# Fitting a minibinder to a charged site on a CYTH domain

How does a small protein grip a surface crowded with lysines, arginines and glutamates? Water already serves those side chains well, and a binder has to repay whatever hydration it takes away. That is the problem our 84-residue helical minibinder faces on its target, a bacterial CYTH domain-containing protein.

Here is the target: MALEIERKFLVRDLSITDSLAGERLTQGYLSHDKNATVRVRTTGDTAWLTIKGKTVGATRSEFEYAIPLADAQQMLAELCGAGVIDKTRYRLPQGELCWEIDVFHGDNEGLIVAEIELPSEKTSFEKPAWLGEEVTGETRYYNSALSTKPYKSWP

And here is the starting binder: GGLPLEDMSPEQLFEFAFNLAEEIDEDAKSGKITEDTYDDYMDTLGDIYNESEKVFMQVKEEWIKKGAKFVVDMFDKAKERFSQ

Co-folded model of the target and the binder:
């Protein structure tokens, strides 16, 4: 697959997800130490432990391991502090493209973001009526930013 | 690749950091950057800040005068990532 371009939008019409099946996604940090960042993530029935090392130039070592879902759920509940990302992701096809619509829960309650992955910067697509403002490039909507400054804490 | 941050002169750190900040800004606005890459780049800016805080303080006014306040703002964001 060629270079992936993501465009990100707010969602105006919450009802868009009523007929869609969603997948629960959660993640939290066990350690934010920049020398060894440790993250637990669940996606549906699967779970992963990710360890990232110290940054060298523009890159970091990364180690990722599948772990039992029950262990991940316990780590998320007991070993992660504030800043757990908890969202339900829905997928909505549009021709050869696909929207990913994330409905956030918990500390980010009220936030709904839609992303579309394009094969190039020049790919055109129809903007559905349920889309709100484009927020591509507004990094405060990134999971790592939300984990430290959740949506409900925004002014 | 590239030179480890601790081996760079202050001028080299400046130029690397400025170019990286421009890349982050451009790639984020065009949708070319992944969240993982953004996080890695911001960690690098934070490391540069930690290595050369005094030099950063000396140059930030020059960058603002040149219309590159966005670079200063990006360093401030990178610094905040360490205060959790």
């Amino acid at each position: 697959m060629a270079l992936e371009i993501e465009r990100k939008f707010l969602v105006r019409d919450l009802s868009i997800t009523d007929s869609l099946a969603g997948e629960r996604l959660t993640q939290g940090y066990l350690s934010h130490d920049k020398n060894a960042t440790v993250r637990v993530r669940t996606t549906g029935d699967t779970a992963w432990l990710t360890i990232k090392g110290k940054t060298v130039g523009a890159t970091r070592s990364e180690f990722e391991y599948a772990i039992p879902l029950a262990d991940a759920q316990q780590m998320l509940a007991e070993l992660c502090g504030a800043g757990v990302i908890d969202k339900t992701r829905y997928r909505l096809p549009q021709g050869e493209l696909c929207w990913e619509i994330d409905v956030f829960h918990g500390d980010n309650e009220g936030l709904i973001v839609a992303e579309i992955e394009l094969p190039s910067e020049k790919t055109s697509f129809e903007k559905p009526a349920w889309l709100g403002e484009e927020v591509t490039g507004e990094t405060r909507y990134y999971n790592s930013a939300l984990s430290t400054k959740p949506y409900k804490s925004w002014p | 690749g590239g030179l480890p941050l601790e081996d760079m002169s202050p001028e080299q750190l400046f130029e690397f950091a400025f170019n990286l900040a421009e890349e982050i800004d451009e790639d984020a606005k065009s949708g070319k950057i992944t969240e993982d890459t953004y996080d890695d780049y911001m960690d690098t800016l934070g490391d540069i800040y930690n290595e050369s805080e005094k030099v950063f303080m000396q140059v930030k006014e020059e960058w603002i005068k040149k219309g590159a306040k966005f670079v200063v703002d990006m360093f401030d964001k990178a610094k905040e990532r360490f205060s959790q």

All structures and outcomes are computed, by comparing predicted interfaces, and none is measured. Each trial makes one mutation in the working design, our best binder so far, and only improvements are carried forward.

## 1. D40→H

We begin on the binder's second helix, where D40 grazes target K52 and R60. The predicted outcome of D40→H is a loss of engagement. The variant has no reliable placement, perhaps because even a loosely held acid helps beside two positive charges.

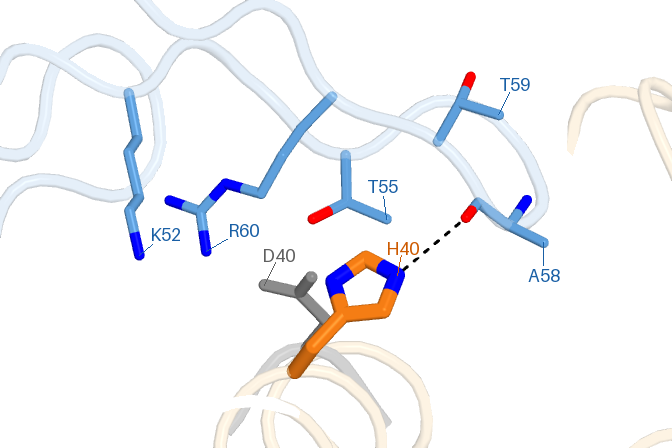
D40→H near target K52, T55 and R60, with the old side chain gray, the new one orange and target residues blue. These views use one predicted model apiece and draw its polar contacts as dashes; some don't hold up in repeat predictions, and the text doesn't count them.

## 2. Y38→F

On the same helix, Y38 rests against target T139 and Y142. Y38→F makes for a better predicted binder, and we keep it. Phenylalanine retains both partners and adds target S144, while contacts elsewhere shift toward target G57. Plausibly the ring settles more easily without a hydroxyl to accommodate.

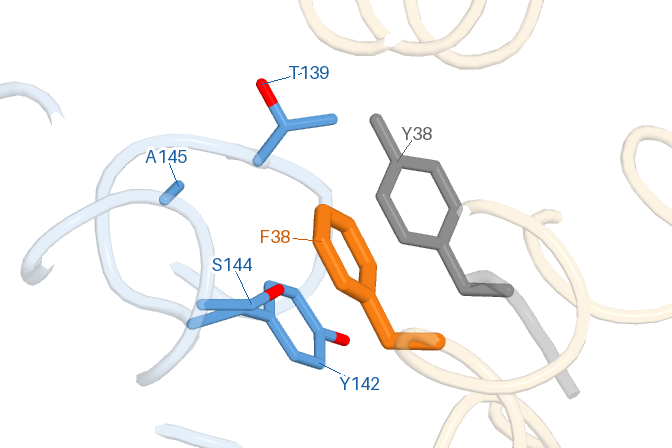
Y38→F with target T139, Y142 and S144.

## 3. E35→F

E35, also on helix 2, forms a salt bridge with target K8, leans on Y142 and N143, and hydrogen-bonds to the N143 backbone. It also sits near the target's like-charged E115. When E35→F is applied, binding is expected to weaken sharply. No convincing pose emerges, possibly because a ring cannot replace those polar bonds.

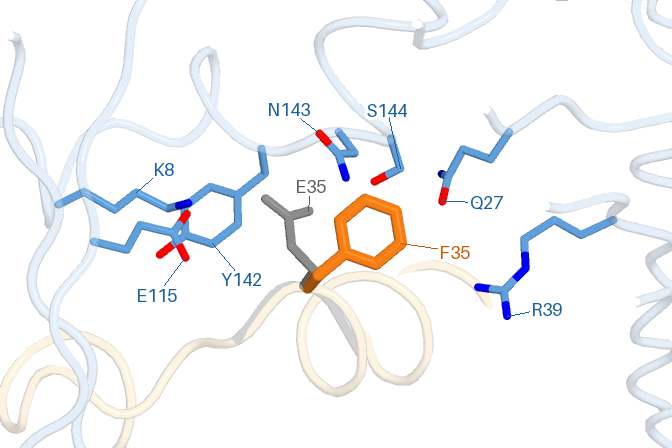
E35→F, laid onto the earlier design's pose, with target K8, E115, Y142 and N143.

## 4. E6→Q

The binder's E6, in its opening loop, pairs with target K54. E6→Q against the working design is a predicted tie. Neutral glutamine only brushes the lysine, which suggests that this salt bridge adds little.

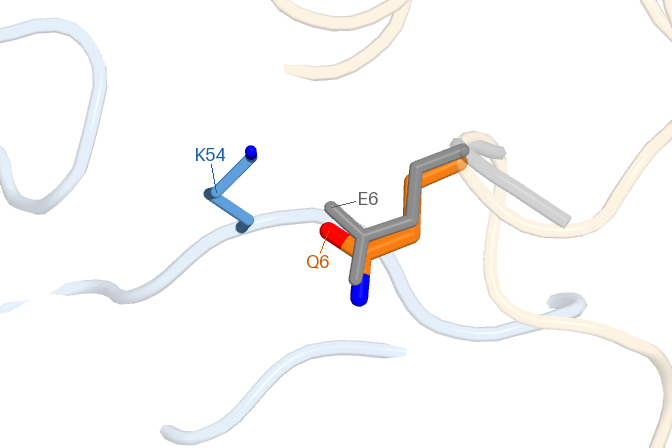
E6→Q beside target K54.

## 5. E35→K

Now we reverse the charge of E35, which lies near both K8 and E115 of the target. The E35→K variant is predicted to perform far worse than the working design, and its placement is uncertain. Any attraction to E115 apparently cannot make up for losing glutamate's bonds.

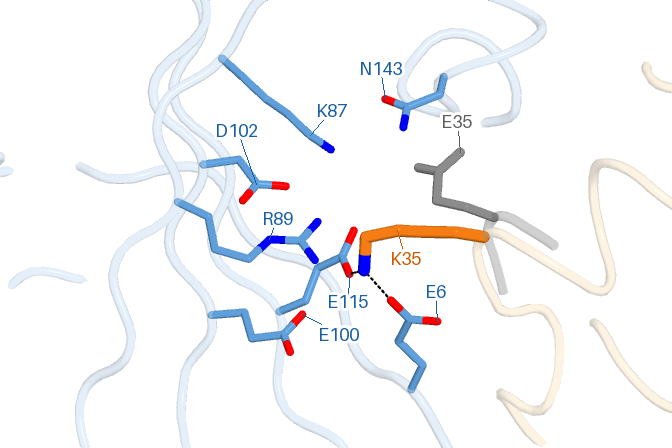
E35→K with target E100, D102, E115 and N143.

## 6. F70→W

Over on helix 4, F70 lies against target G137, T139 and Y142. The modeling suggests that F70→W greatly loosens binding. There is no trustworthy pose to inspect, but the larger ring may not fit where phenylalanine does.

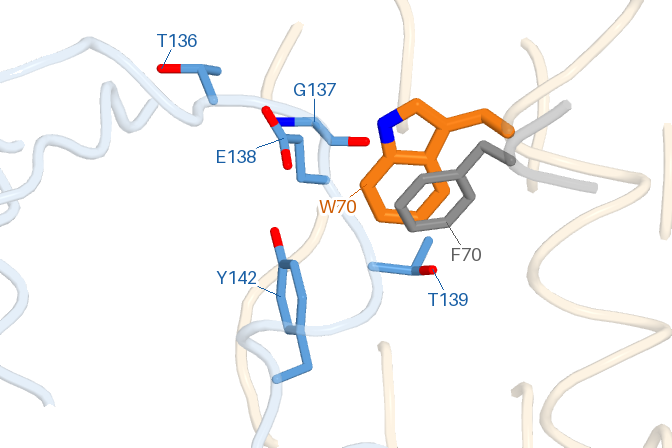
F70→W with target G137, T139 and Y142.

## 7. D39→L

Back on helix 2, D39 makes a salt bridge with target R39 and a hydrogen bond with target S144. The computed outcome of D39→L is a large loss, with no dependable pose. Leucine can make neither bond, and probably leaves those polar partners unsatisfied.

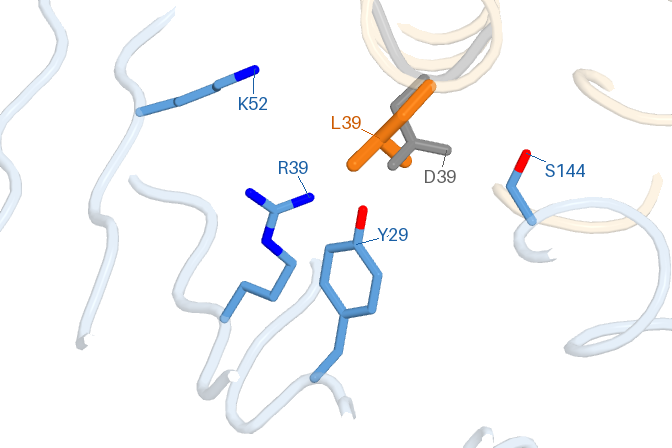
D39→L with target R39, K52 and S144.

## 8. E35→M

Methionine offers a flexible, neutral chain where E35 bonds to target K8 and the N143 backbone. E35→M makes for a much worse predicted binder. The complex is poorly defined, and I infer that similar reach is no substitute for the carboxylate.

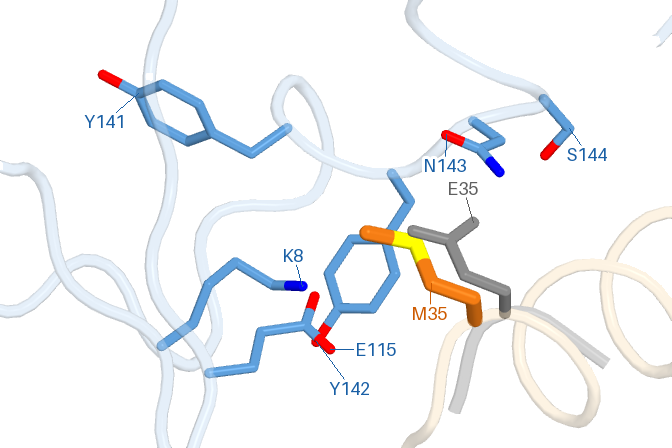
E35→M with target K8, E115, Y142 and N143.

## 9. D73→I

D73, on helix 4, touches target T139. With D73→I applied, predicted binding weakens severely, and the binder cannot be placed with confidence. That modest original contact does not explain so large an effect.

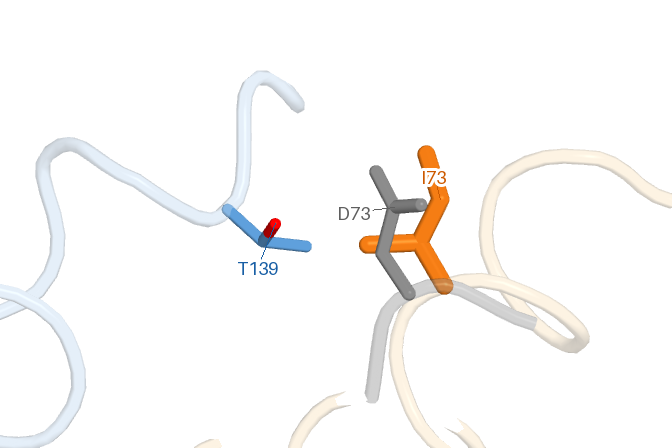
D73→I beside target T139.

## 10. L5→E

In the opening loop, L5 just reaches target T55. Between L5→E and the working design, the predicted advantage goes to the working design.

The glutamate skims target G57. Elsewhere, binder D43 gains a salt bridge to target R60, but binder F16, K32 and D39 lose their respective contacts with target G57, I5 and R39. The cost may lie in this wider rearrangement.

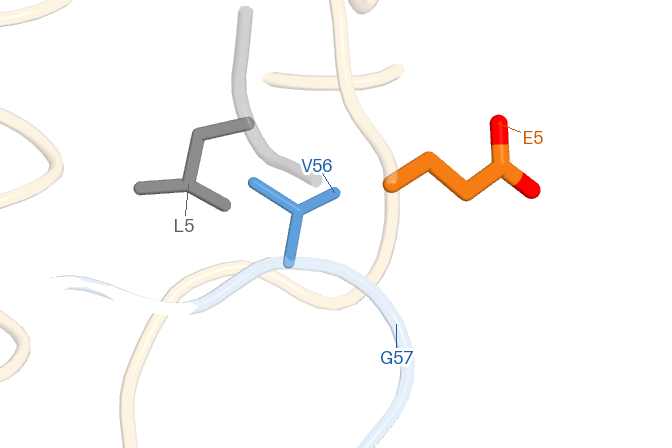
L5→E near target V56 and G57, with the old binder laid onto the new pose.

## 11. F70→E

Here an acid replaces the helix 4 ring that covers target G137, T139 and Y142. In the prediction, the F70→E variant performs far below the working design and finds no clear pose. Taken with tryptophan, this suggests a patch that needs both nonpolar character and a particular size.

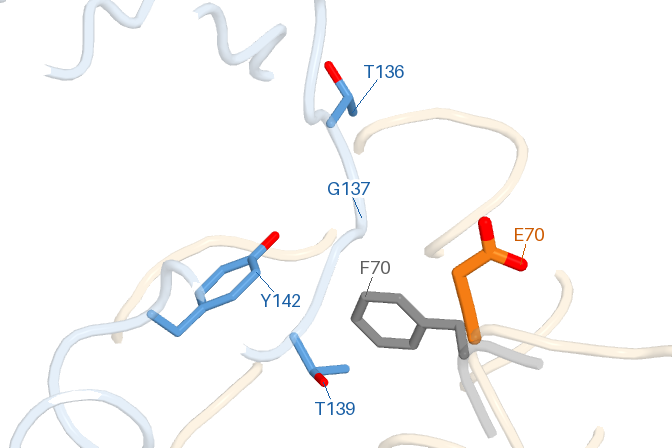
F70→E with target G137, T139 and Y142.

## 12. K77→L

Further along helix 4, K77 contacts target T139 and A145, hydrogen-bonding to the threonine. The modeled complex suggests that K77→L tightens binding, so it joins the working design. Leucine gives up T139 and stays against A145. A compact hydrocarbon probably suits that alanine's methyl group, with no charge to pull out of water.

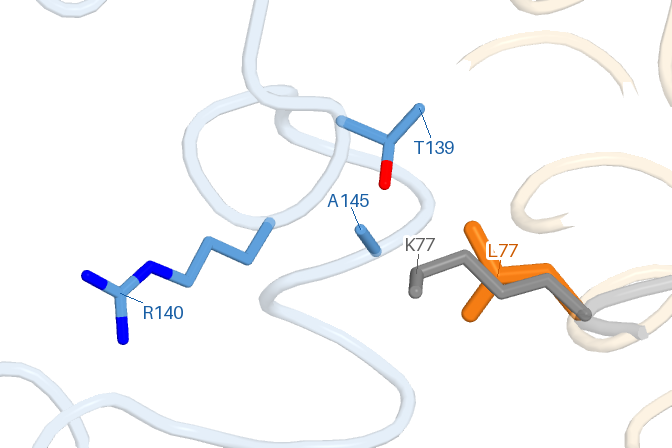
K77→L with target T139, R140 and A145.

## 13. S30→A

S30, on helix 1, lightly touches target I5 and E121. The predicted outcome of S30→A is essentially no change. Alanine makes the same glancing contacts, so the hydroxyl seems dispensable.

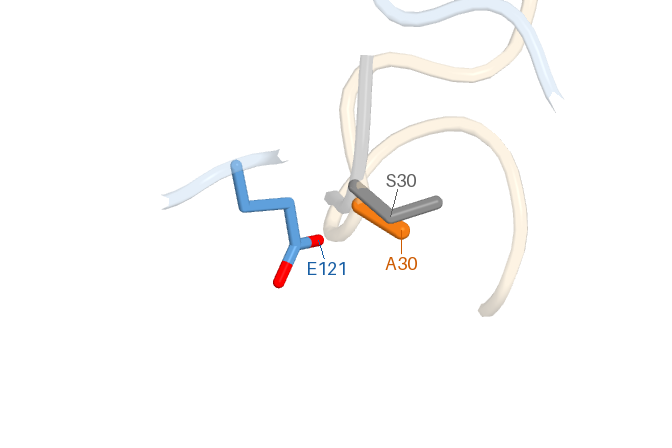
S30→A beside target E121.

## 14. S30→P

At that same lightly engaged serine, proline restricts the backbone. S30→P makes for a binder of about unchanged predicted strength. Proline rests on target E121, and contacts appear elsewhere without evident benefit. Its place at the helix's end may explain the tolerance.

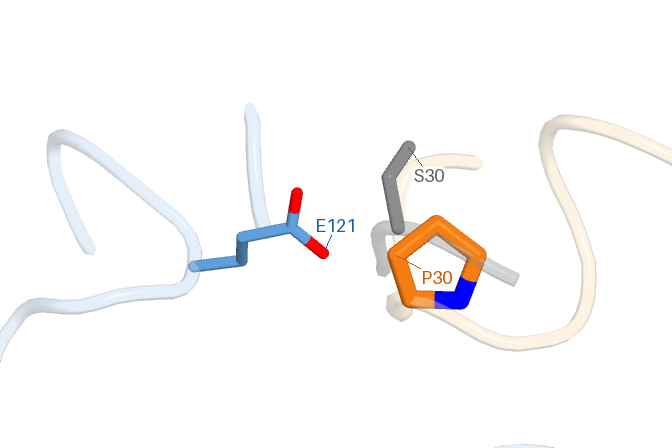
S30→P beside target E121.

## 15. R81→I

R81, on helix 4, lies against target H32 and hydrogen-bonds to target S147 and the S144 backbone. When R81→I is applied, binding is expected to strengthen, and we carry it forward.

The hydrogen bonds go, but isoleucine keeps H32, and binder F82 now joins it there. Nonpolar packing against the histidine ring may be worth more than bonds that water could equally supply.

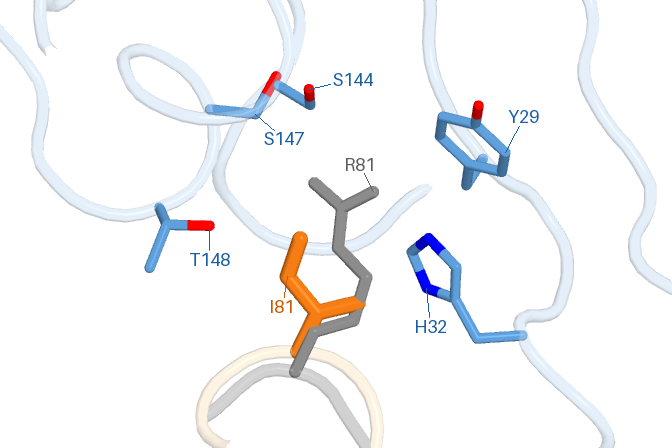
R81→I with target H32, S144 and S147.

## 16. P4→Y

P4, in the opening loop, sits against target V56. P4→Y versus the working design is a computed draw. Tyrosine meets the same valine, while binder D39 loses its hydrogen bond to target S144. The extra bulk seems to bring no net gain.

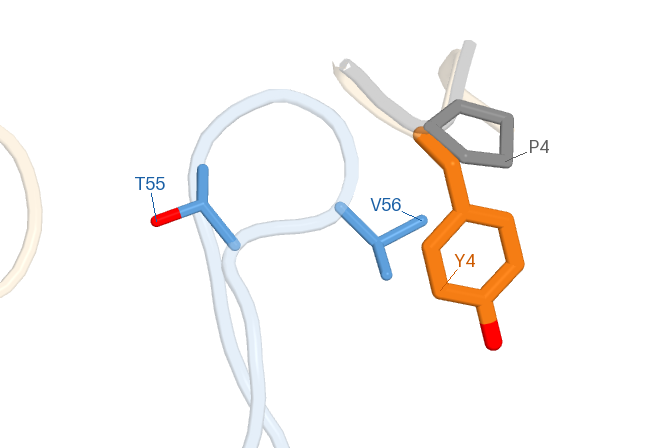
P4→Y with target T55 and V56.

## 17. E35→T

In the current working design, E35 no longer pairs with target K8, but still touches Y142 and N143 and bonds to the N143 backbone. The E35→T variant is predicted to perform far worse.

Threonine keeps only the packing on N143, and binder D39 loses its salt bridge to target R39. Across all the replacements here, the likely common loss is a carboxylate that can reach the target's backbone.

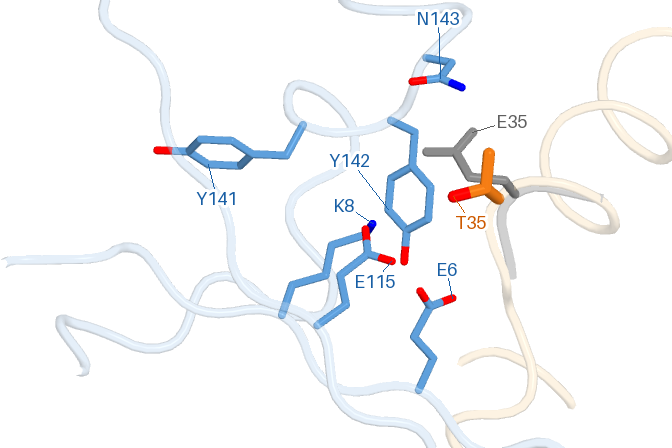
E35→T with target K8, E115, Y142 and N143.

## What this target asks of a binder

The best design overall carries Y38→F/K77→L/R81→I, and its predicted binding is far better than that of the start.

Its sequence is: GGLPLEDMSPEQLFEFAFNLAEEIDEDAKSGKITEDTFDDYMDTLGDIYNESEKVFMQVKEEWIKKGAKFVVDMFDLAKEIFSQ

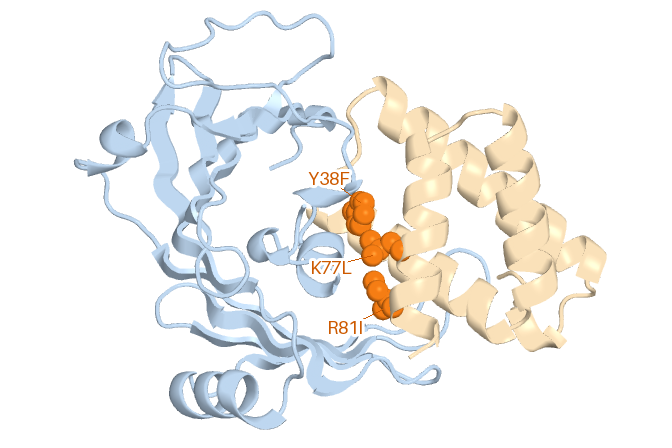
The final complex, with the target pale blue, the binder pale orange and side chains that differ from the start as orange spheres.

The predictions favor a division of labor between two helices. Helix 2 supplies the acids: E35 for the target's N143 backbone, D39 for target R39, R41 and S144, and D40 for target K52. Binder D43 and D47 also form salt bridges, though no trial tests them.

Helix 4 supplies fitted nonpolar side chains. Its F70 shares target T139 and Y142 with F38 from helix 2, leucine at 77 covers target A145, and isoleucine at 81 meets target H32. Binder positions 4, 6 and 30 tolerate the changes tried.

The predictions argue against replacing the acids at 35, 39, 40 and 73, enlarging or charging F70, and putting glutamate at 5. They favor added hydrophobic character in particular places, at 38, 77 and 81, with the acidic anchors left intact.